The starting design was a 114-residue nanobody directed at a tail assembly chaperone.

Target sequence: MALLSKDQINSADDRKWEDVDVPEWHGEVRLLGLTGTERDAYEASFILLGPKGNPIGRNLKDIRAKLLVKCLVDENFERIYTDAETKDVGKKSGAVIDRLYDKAKALSGISEDAAAAKAGNSERGQNEGSTSDSPPTSD

Starting binder sequence: QVQLVESGGGLVQAEGSLRLSCLVSGDTFYNALLGWYRQAPGKQREFVARIFNPDQIKYADSVRGRFTISKDNSKKTLYLQMGSLQPEDTAVYYCRLERRGSYWGQGTQVTVSS

Predicted structure:
Amino acid sequence: MALLSKDQINSADDRKWEDVDVPEWHGEVRLLGLTGTERDAYEASFILLGPKGNPIGRNLKDIRAKLLVKCLVDENFERIYTDAETKDVGKKSGAVIDRLYDKAKALSGISEDAAAAKAGNSERGQNEGSTSDSPPTSD
Amino acid sequence: QVQLVESGGGLVQAEGSLRLSCLVSGDTFYNALLGWYRQAPGKQREFVARIFNPDQIKYADSVRGRFTISKDNSKKTLYLQMGSLQPEDTAVYYCRLERRGSYWGQGTQVTVSS
């Protein structure tokens, strides 16, 4: 199999999207997976910076809503929420937000293991699986 | 600026086949929702088929099994292969691109005679 050219890379259809039924809201929403740049921006939004601009930890407030405002799009694939409107999404049902968040992660290629590893300094309490032989799925 | 140009329309007998093409100029062809719509005289424009990538295709019930949507990224061209054509398929067919806005072509006439 030959290596891809620059033109083949640039022309590849590599984004994923899904219309997700939300019975609680009596309709569907559309989720579009993040680009690499958007994913970096999302992950960087957790970084707490020290006085010299150095990373000193992570802030997990609204982490699910922060992803969803970037992924929720209308029928024209335009975002329906801005980053400034993260709190509006965060006010919605936690169960619905969590379910949509899981879909948005999958569409964006965000693995549970990679996100947990990168958030190690301010990771949520589920990190007890830190025993080296815990049964993760992939490694 | 995005421009969409349809071609391939014409007159065909019932049960015949026709292939429509939509050439897209500009850099928005990839990772975009591309589709075909049609409008018969005196009727509202209706959805026919859409494609985002080969694994994400949808058809209107009225054309499922008879029409096939596809695209060629190297040529920036969207296709609609229409088979088993019936007089009810007579319409102006429009291509549409949805990515940071919605863009339409000028339309191409398909006429199916009985």

All structures and binding effects described here were computed, not measured. Numbering is sequential along each chain and follows no antibody scheme.

In CDR1, Y30 rested on target S11, and N31 hydrogen-bonded to target D13, D14 and R15. Binder L33 and CDR2 residue F52 covered the target aromatics W17 and F77. Framework residues K71 and N73 held target D13 through a salt bridge and a hydrogen bond, while the CDR3 backbone bonded to target E78.

As a variant of the starting design, Y30K/L33S/R50H was predicted to be a far weaker binder. The mutations replaced side chains that had lain against target S11, W17 and F77. No reliable binding mode emerged, so the loss could not be traced to one position.

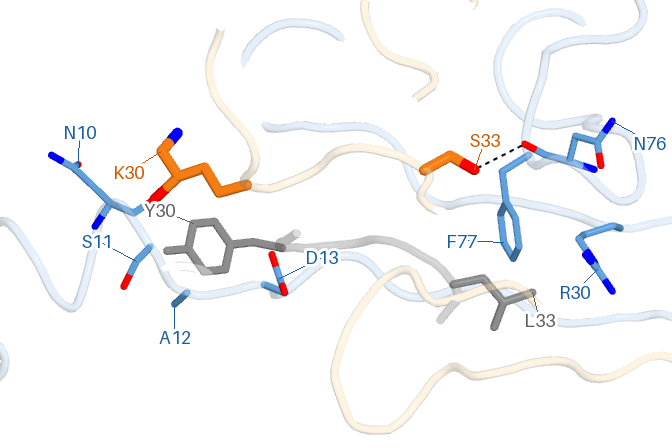
Y30K and L33S near target S11 and F77, with old side chains gray, new ones orange and target residues blue. The close-ups each come from a single predicted structure, whose polar contacts are dashed; a bond that most other predictions lack is treated as absent in the text.

Modelling suggested that F52P/R99S greatly hindered recognition of the target. Binder F52 had contacted target R15, W17 and F77, whereas R99 only grazed target N76. The candidate could not be placed with confidence, plausibly because proline removes the aromatic surface and constrains the backbone.

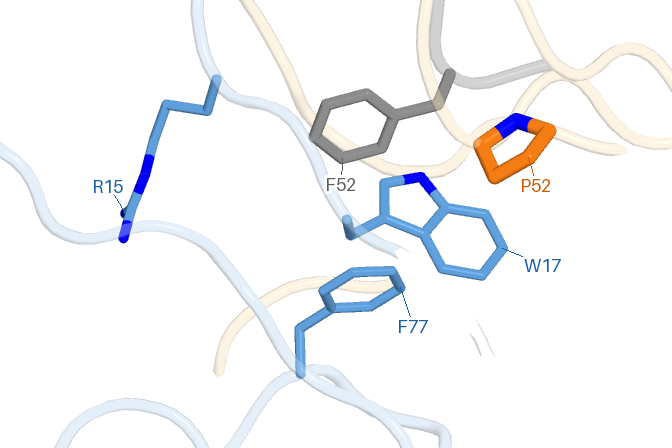
F52P, overlaid on the earlier pose, beside target R15, W17 and F77.

The L33S/R50H/Q56F candidate was computed to bind more strongly than the start and became the running best. The pose shifted. F56 exchanged glutamine's hydrogen bond to the target W17 backbone for packing against target W17, R30 and F77. S33 bonded to the target N76 backbone, and H50 met target F77, replacing an arginine that had sat near the positive target R30. Since L33S/R50H also appeared in the first candidate, the difference lay in adding F56, retaining Y30, or both.

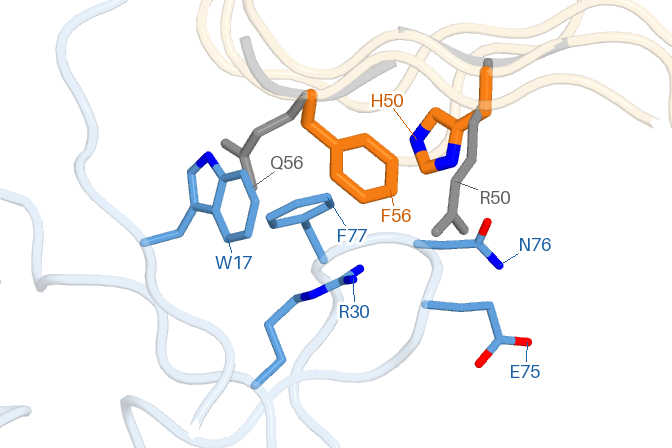
Q56F and R50H near target W17, R30 and F77, with the old binder overlaid on the new pose.

Relative to this running best, S33N/F56L/R99K was a much weaker predicted binder, with no dependable pose. Leucine probably covers target W17 and F77 less well than phenylalanine, although the serine bonding to target N76 was replaced too.

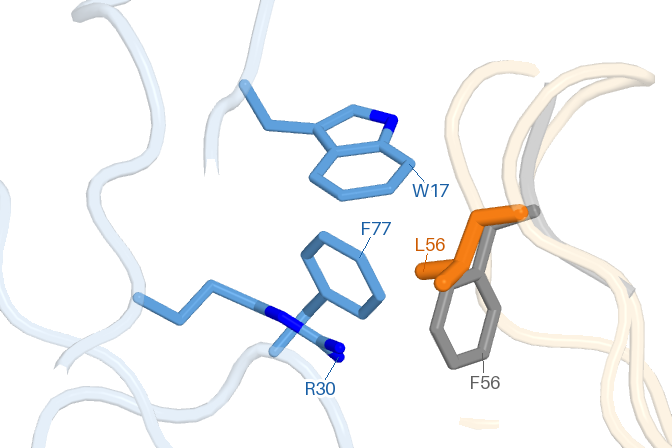
F56L beside target W17, R30 and F77.

The model indicated that N31R/N53Q/R100F severely impaired recognition. Both asparagines had hydrogen-bonded to the target's D13–R15 stretch, and the binder R100 backbone to target E78. Longer side chains may not fit that close polar network, but the new geometry remained uncertain.

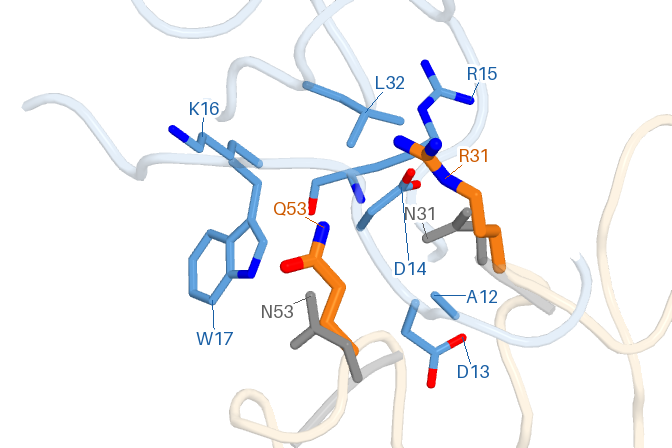
N31R and N53Q, overlaid on the earlier pose, near target D13, D14 and R15.

The Y30T/R100N candidate was expected to bind more strongly than the running best and was carried forward. Y30 had lain against target N10 and S11; the smaller threonine met S11 and A12, and binder N73 gained packing against target S11. N100 kept the backbone bond to target E78. A closer fit at the target helix end is plausible, though neither mutation was tested alone.

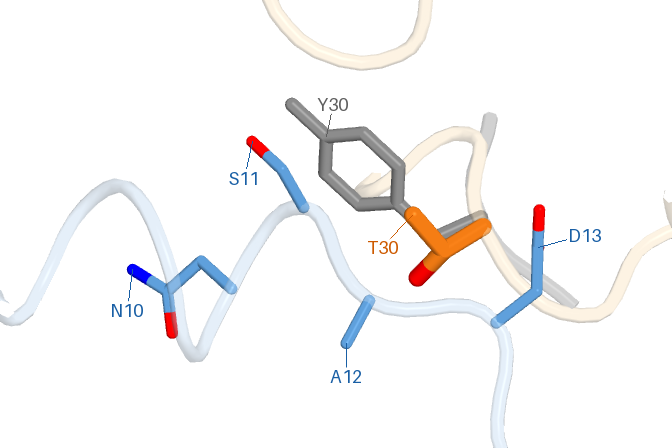
Y30T beside target N10, S11 and A12.

As a variant of the new running best, T30G/N31F was predicted to be a far poorer binder, and its placement was unresolved. Glycine removed the side chain touching target S11 and A12, and phenylalanine cannot reproduce asparagine's side-chain hydrogen bonds to target D14 and R15.

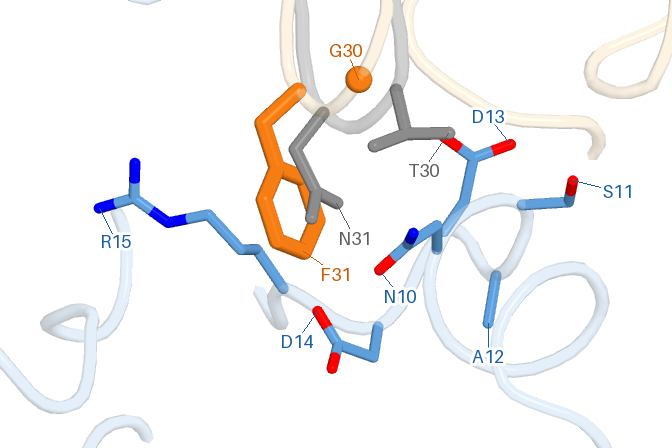
T30G and N31F, overlaid on the earlier pose, along target N10 to R15.

Modelling suggested that F52I/P54H/R99Y strongly hindered recognition. Binder F52 had nestled against target W17, L32 and F77, and P54 against target D13. No convincing complex formed, perhaps because branched isoleucine substitutes poorly for a flat ring or because CDR2 lost proline's rigidity.

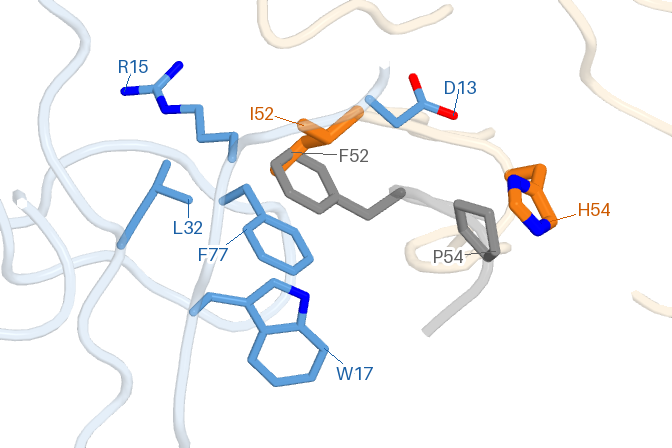
F52I and P54H near target D13, W17, L32 and F77.

Computed binding for F52E/N53R/R99L fell far below that of the running best, again without a trustworthy pose. Glutamate brought charge to a position facing hydrophobic target residues, and arginine replaced a compact hydrogen-bonding partner of the target R15 backbone. Either could have been costly.

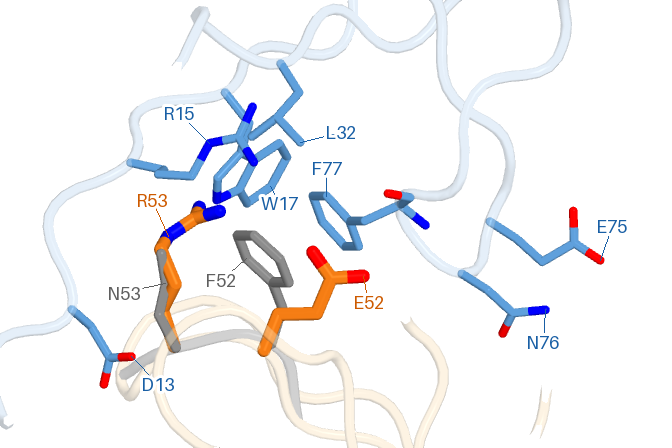
F52E and N53R, overlaid on the earlier pose, near target R15, W17 and F77.

N31K/H50I/F56M was likewise a much weaker predicted binder. It removed the amide bonding to target D14 and R15, together with two rings that had contacted target F77. Flexible or branched replacements may have matched these surfaces poorly, but their contacts could not be established.

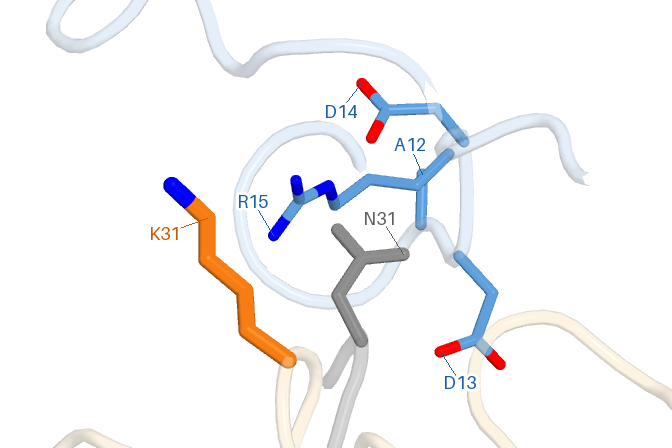
N31K, overlaid on the earlier pose, beside target D13, D14 and R15.

In the model, F52L/F56L/N100S sharply reduced recognition and left the binding mode undefined. Both leucines preserved hydrophobicity at positions that had faced target W17 and F77, which suggests that ring shape and area also matter. A contribution from N100S could not be excluded.

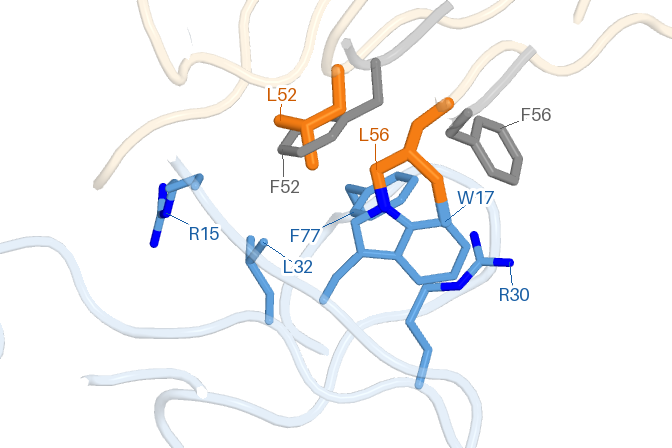
F52L and F56L near target W17, L32 and F77.

The S33A/P54I/E98T candidate was computed to bind less strongly than the running best. A33 touched target F77 but lacked serine's bond to the target N76 backbone, and I54 only brushed target D13. T98 removed a negative charge near target E78, which gained a salt bridge to binder R96 but lost its bond to the N100 backbone. Binder Y37 also bonded to target N76, yet the gains apparently did not offset the losses.

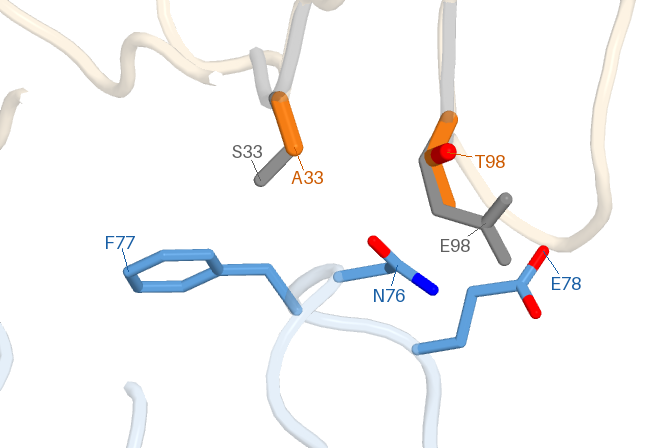
E98T and S33A near target N76, F77 and E78, with the old binder overlaid on the new pose.

As a variant of the running best, T30Y/S33N/E98N was predicted to be a far weaker binder. Y30 contacted target N10 instead of S11 and A12, while N33 kept the bond to target N76. The N100 backbone again lost target E78, although binder K58 and R96 gained salt bridges to target E75 and E78, respectively. These contacts do not readily explain so large a decline.

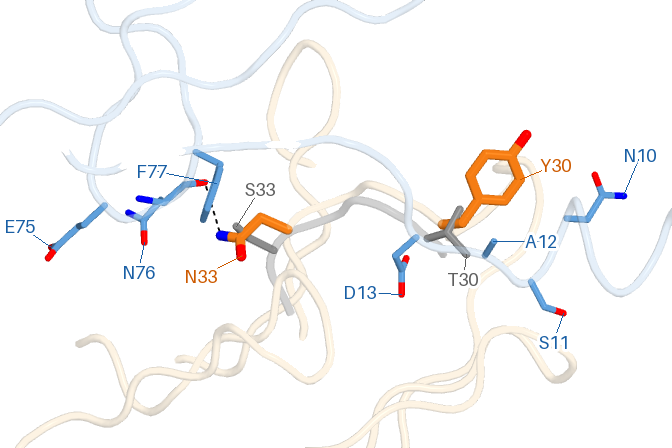
T30Y and S33N near target N10, N76 and F77.

Modelling suggested that N31D/F52Y/R99T greatly hindered recognition, with no settled pose. Aspartate may have been repelled by target D13 and D14, where the neutral asparagine had hydrogen-bonded. The added hydroxyl at binder position 52, which had faced hydrophobic residues, could also have contributed.

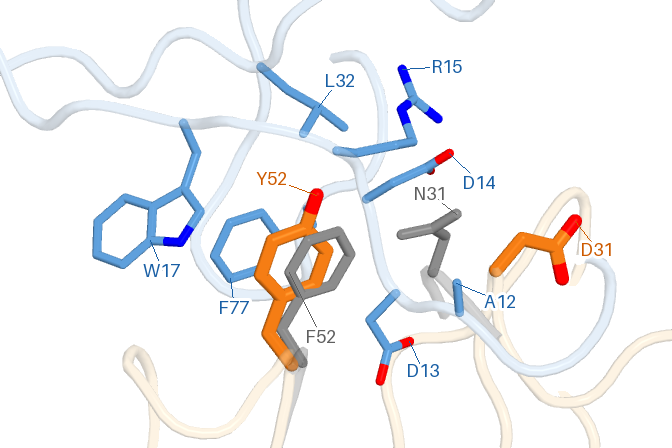
F52Y and N31D, overlaid on the earlier pose, near target D13, D14 and F77.

The T30K/E98V/S102E candidate was expected to bind more strongly and became the running best. K30 kept contact with target S11 and added hydrogen bonds to the target N10 and A12 backbones; lysine suits the exposed carbonyls at a helix end. V98 retained packing against target N76 and E78 without glutamate's like charge, and E102 made no lasting contact. Binder D55 and R96 gained bonds to target W17 and N76, respectively, while N31 lost those to target D13 and D14. K30 had also appeared in the unsuccessful first candidate, so its value may depend on the surrounding interface.

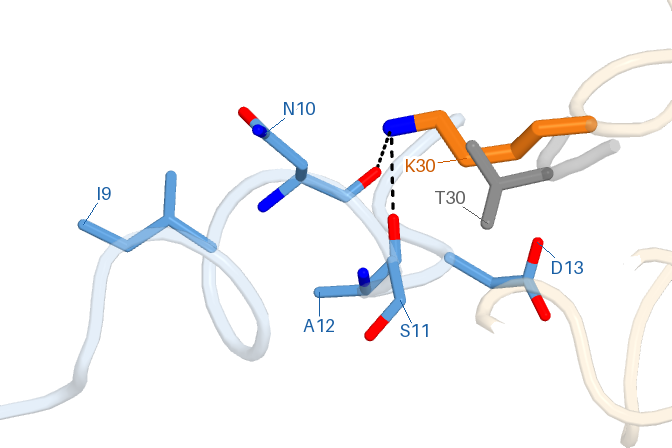
T30K beside target N10, S11 and A12.

Against this running best, S33E/F56L/N100T was a much weaker predicted binder and could not be reliably positioned. A longer, charged residue replaced the serine adjoining target N76, and the ring covering target W17 and F77 was again removed. Every candidate containing F56L had fared badly, though none isolated it.

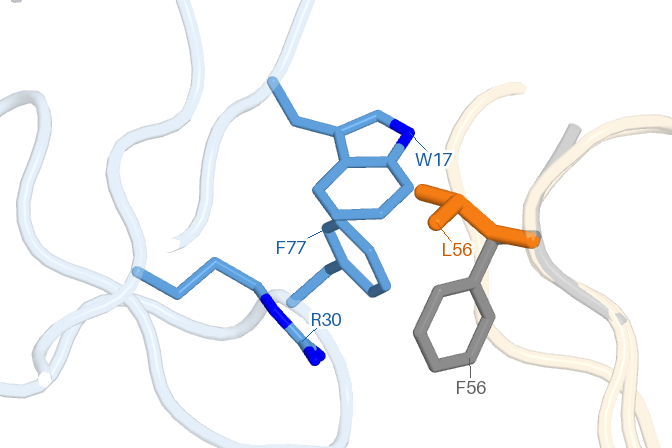
F56L, overlaid on the earlier pose, beside target W17, R30 and F77.

The model indicated that F52Y/V98W/R99K hindered recognition. Y52 preserved contact with target L32 and F77, and K99, like arginine, only skimmed target E78. The bulky W98 kept target N76 but lost E78, and binder K58 approached the like-charged target R30. Either of these last changes might account for the decline.

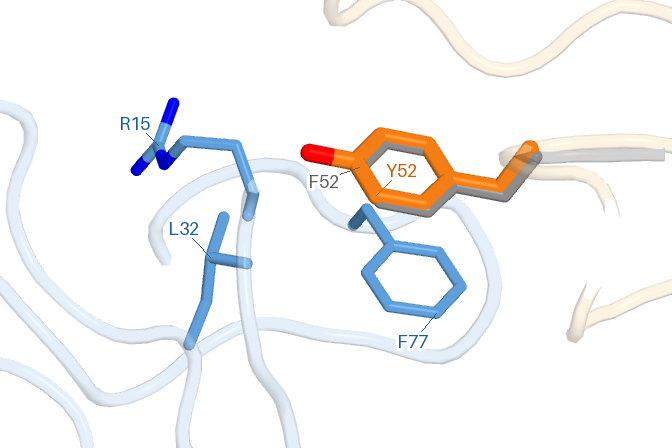
F52Y beside target R15, L32 and F77.

The best design overall carried Y30K/L33S/R50H/Q56F/E98V/R100N/S102E relative to the start. It was predicted to bind far better than the starting nanobody, with a confidently modelled interface.

Final binder sequence: QVQLVESGGGLVQAEGSLRLSCLVSGDTFKNASLGWYRQAPGKQREFVAHIFNPDFIKYADSVRGRFTISKDNSKKTLYLQMGSLQPEDTAVYYCRLVRNGEYWGQGTQVTVSS

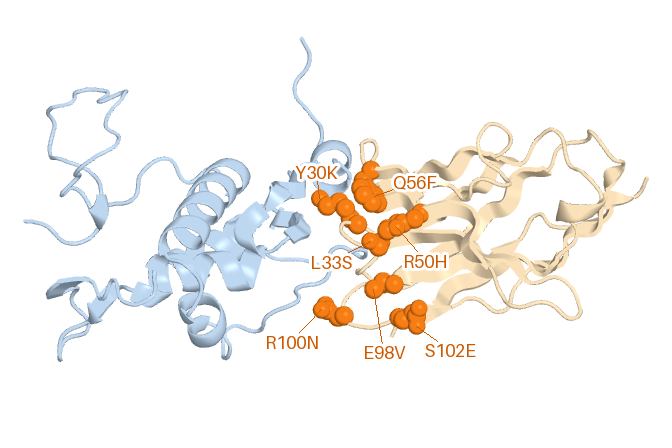
The final complex, with the target pale blue, the binder pale orange and side chains that differ from the start as orange spheres.

The predictions favor a binder with phenylalanines at positions 52 and 56, covering the target patch formed by W17, R30, L32 and F77. On one flank, they favor binder K30 bonding to the target backbone at N10 and A12, with N53, P54, K71 and N73 around target D13. On the other, they favor a small hydrogen-bonding serine at 33 and arginine at 96 for target N76, a compact nonpolar residue at 98, and a backbone bond from position 100 to target E78.

They disfavor aliphatic replacements for either phenylalanine, charge at binder position 52, like charges near target R30 or E78, and bulky or charged replacements for binder N31. Added salt bridges did not guarantee improvement. Because mutations always came in groups, these preferences remain inferences from combinations.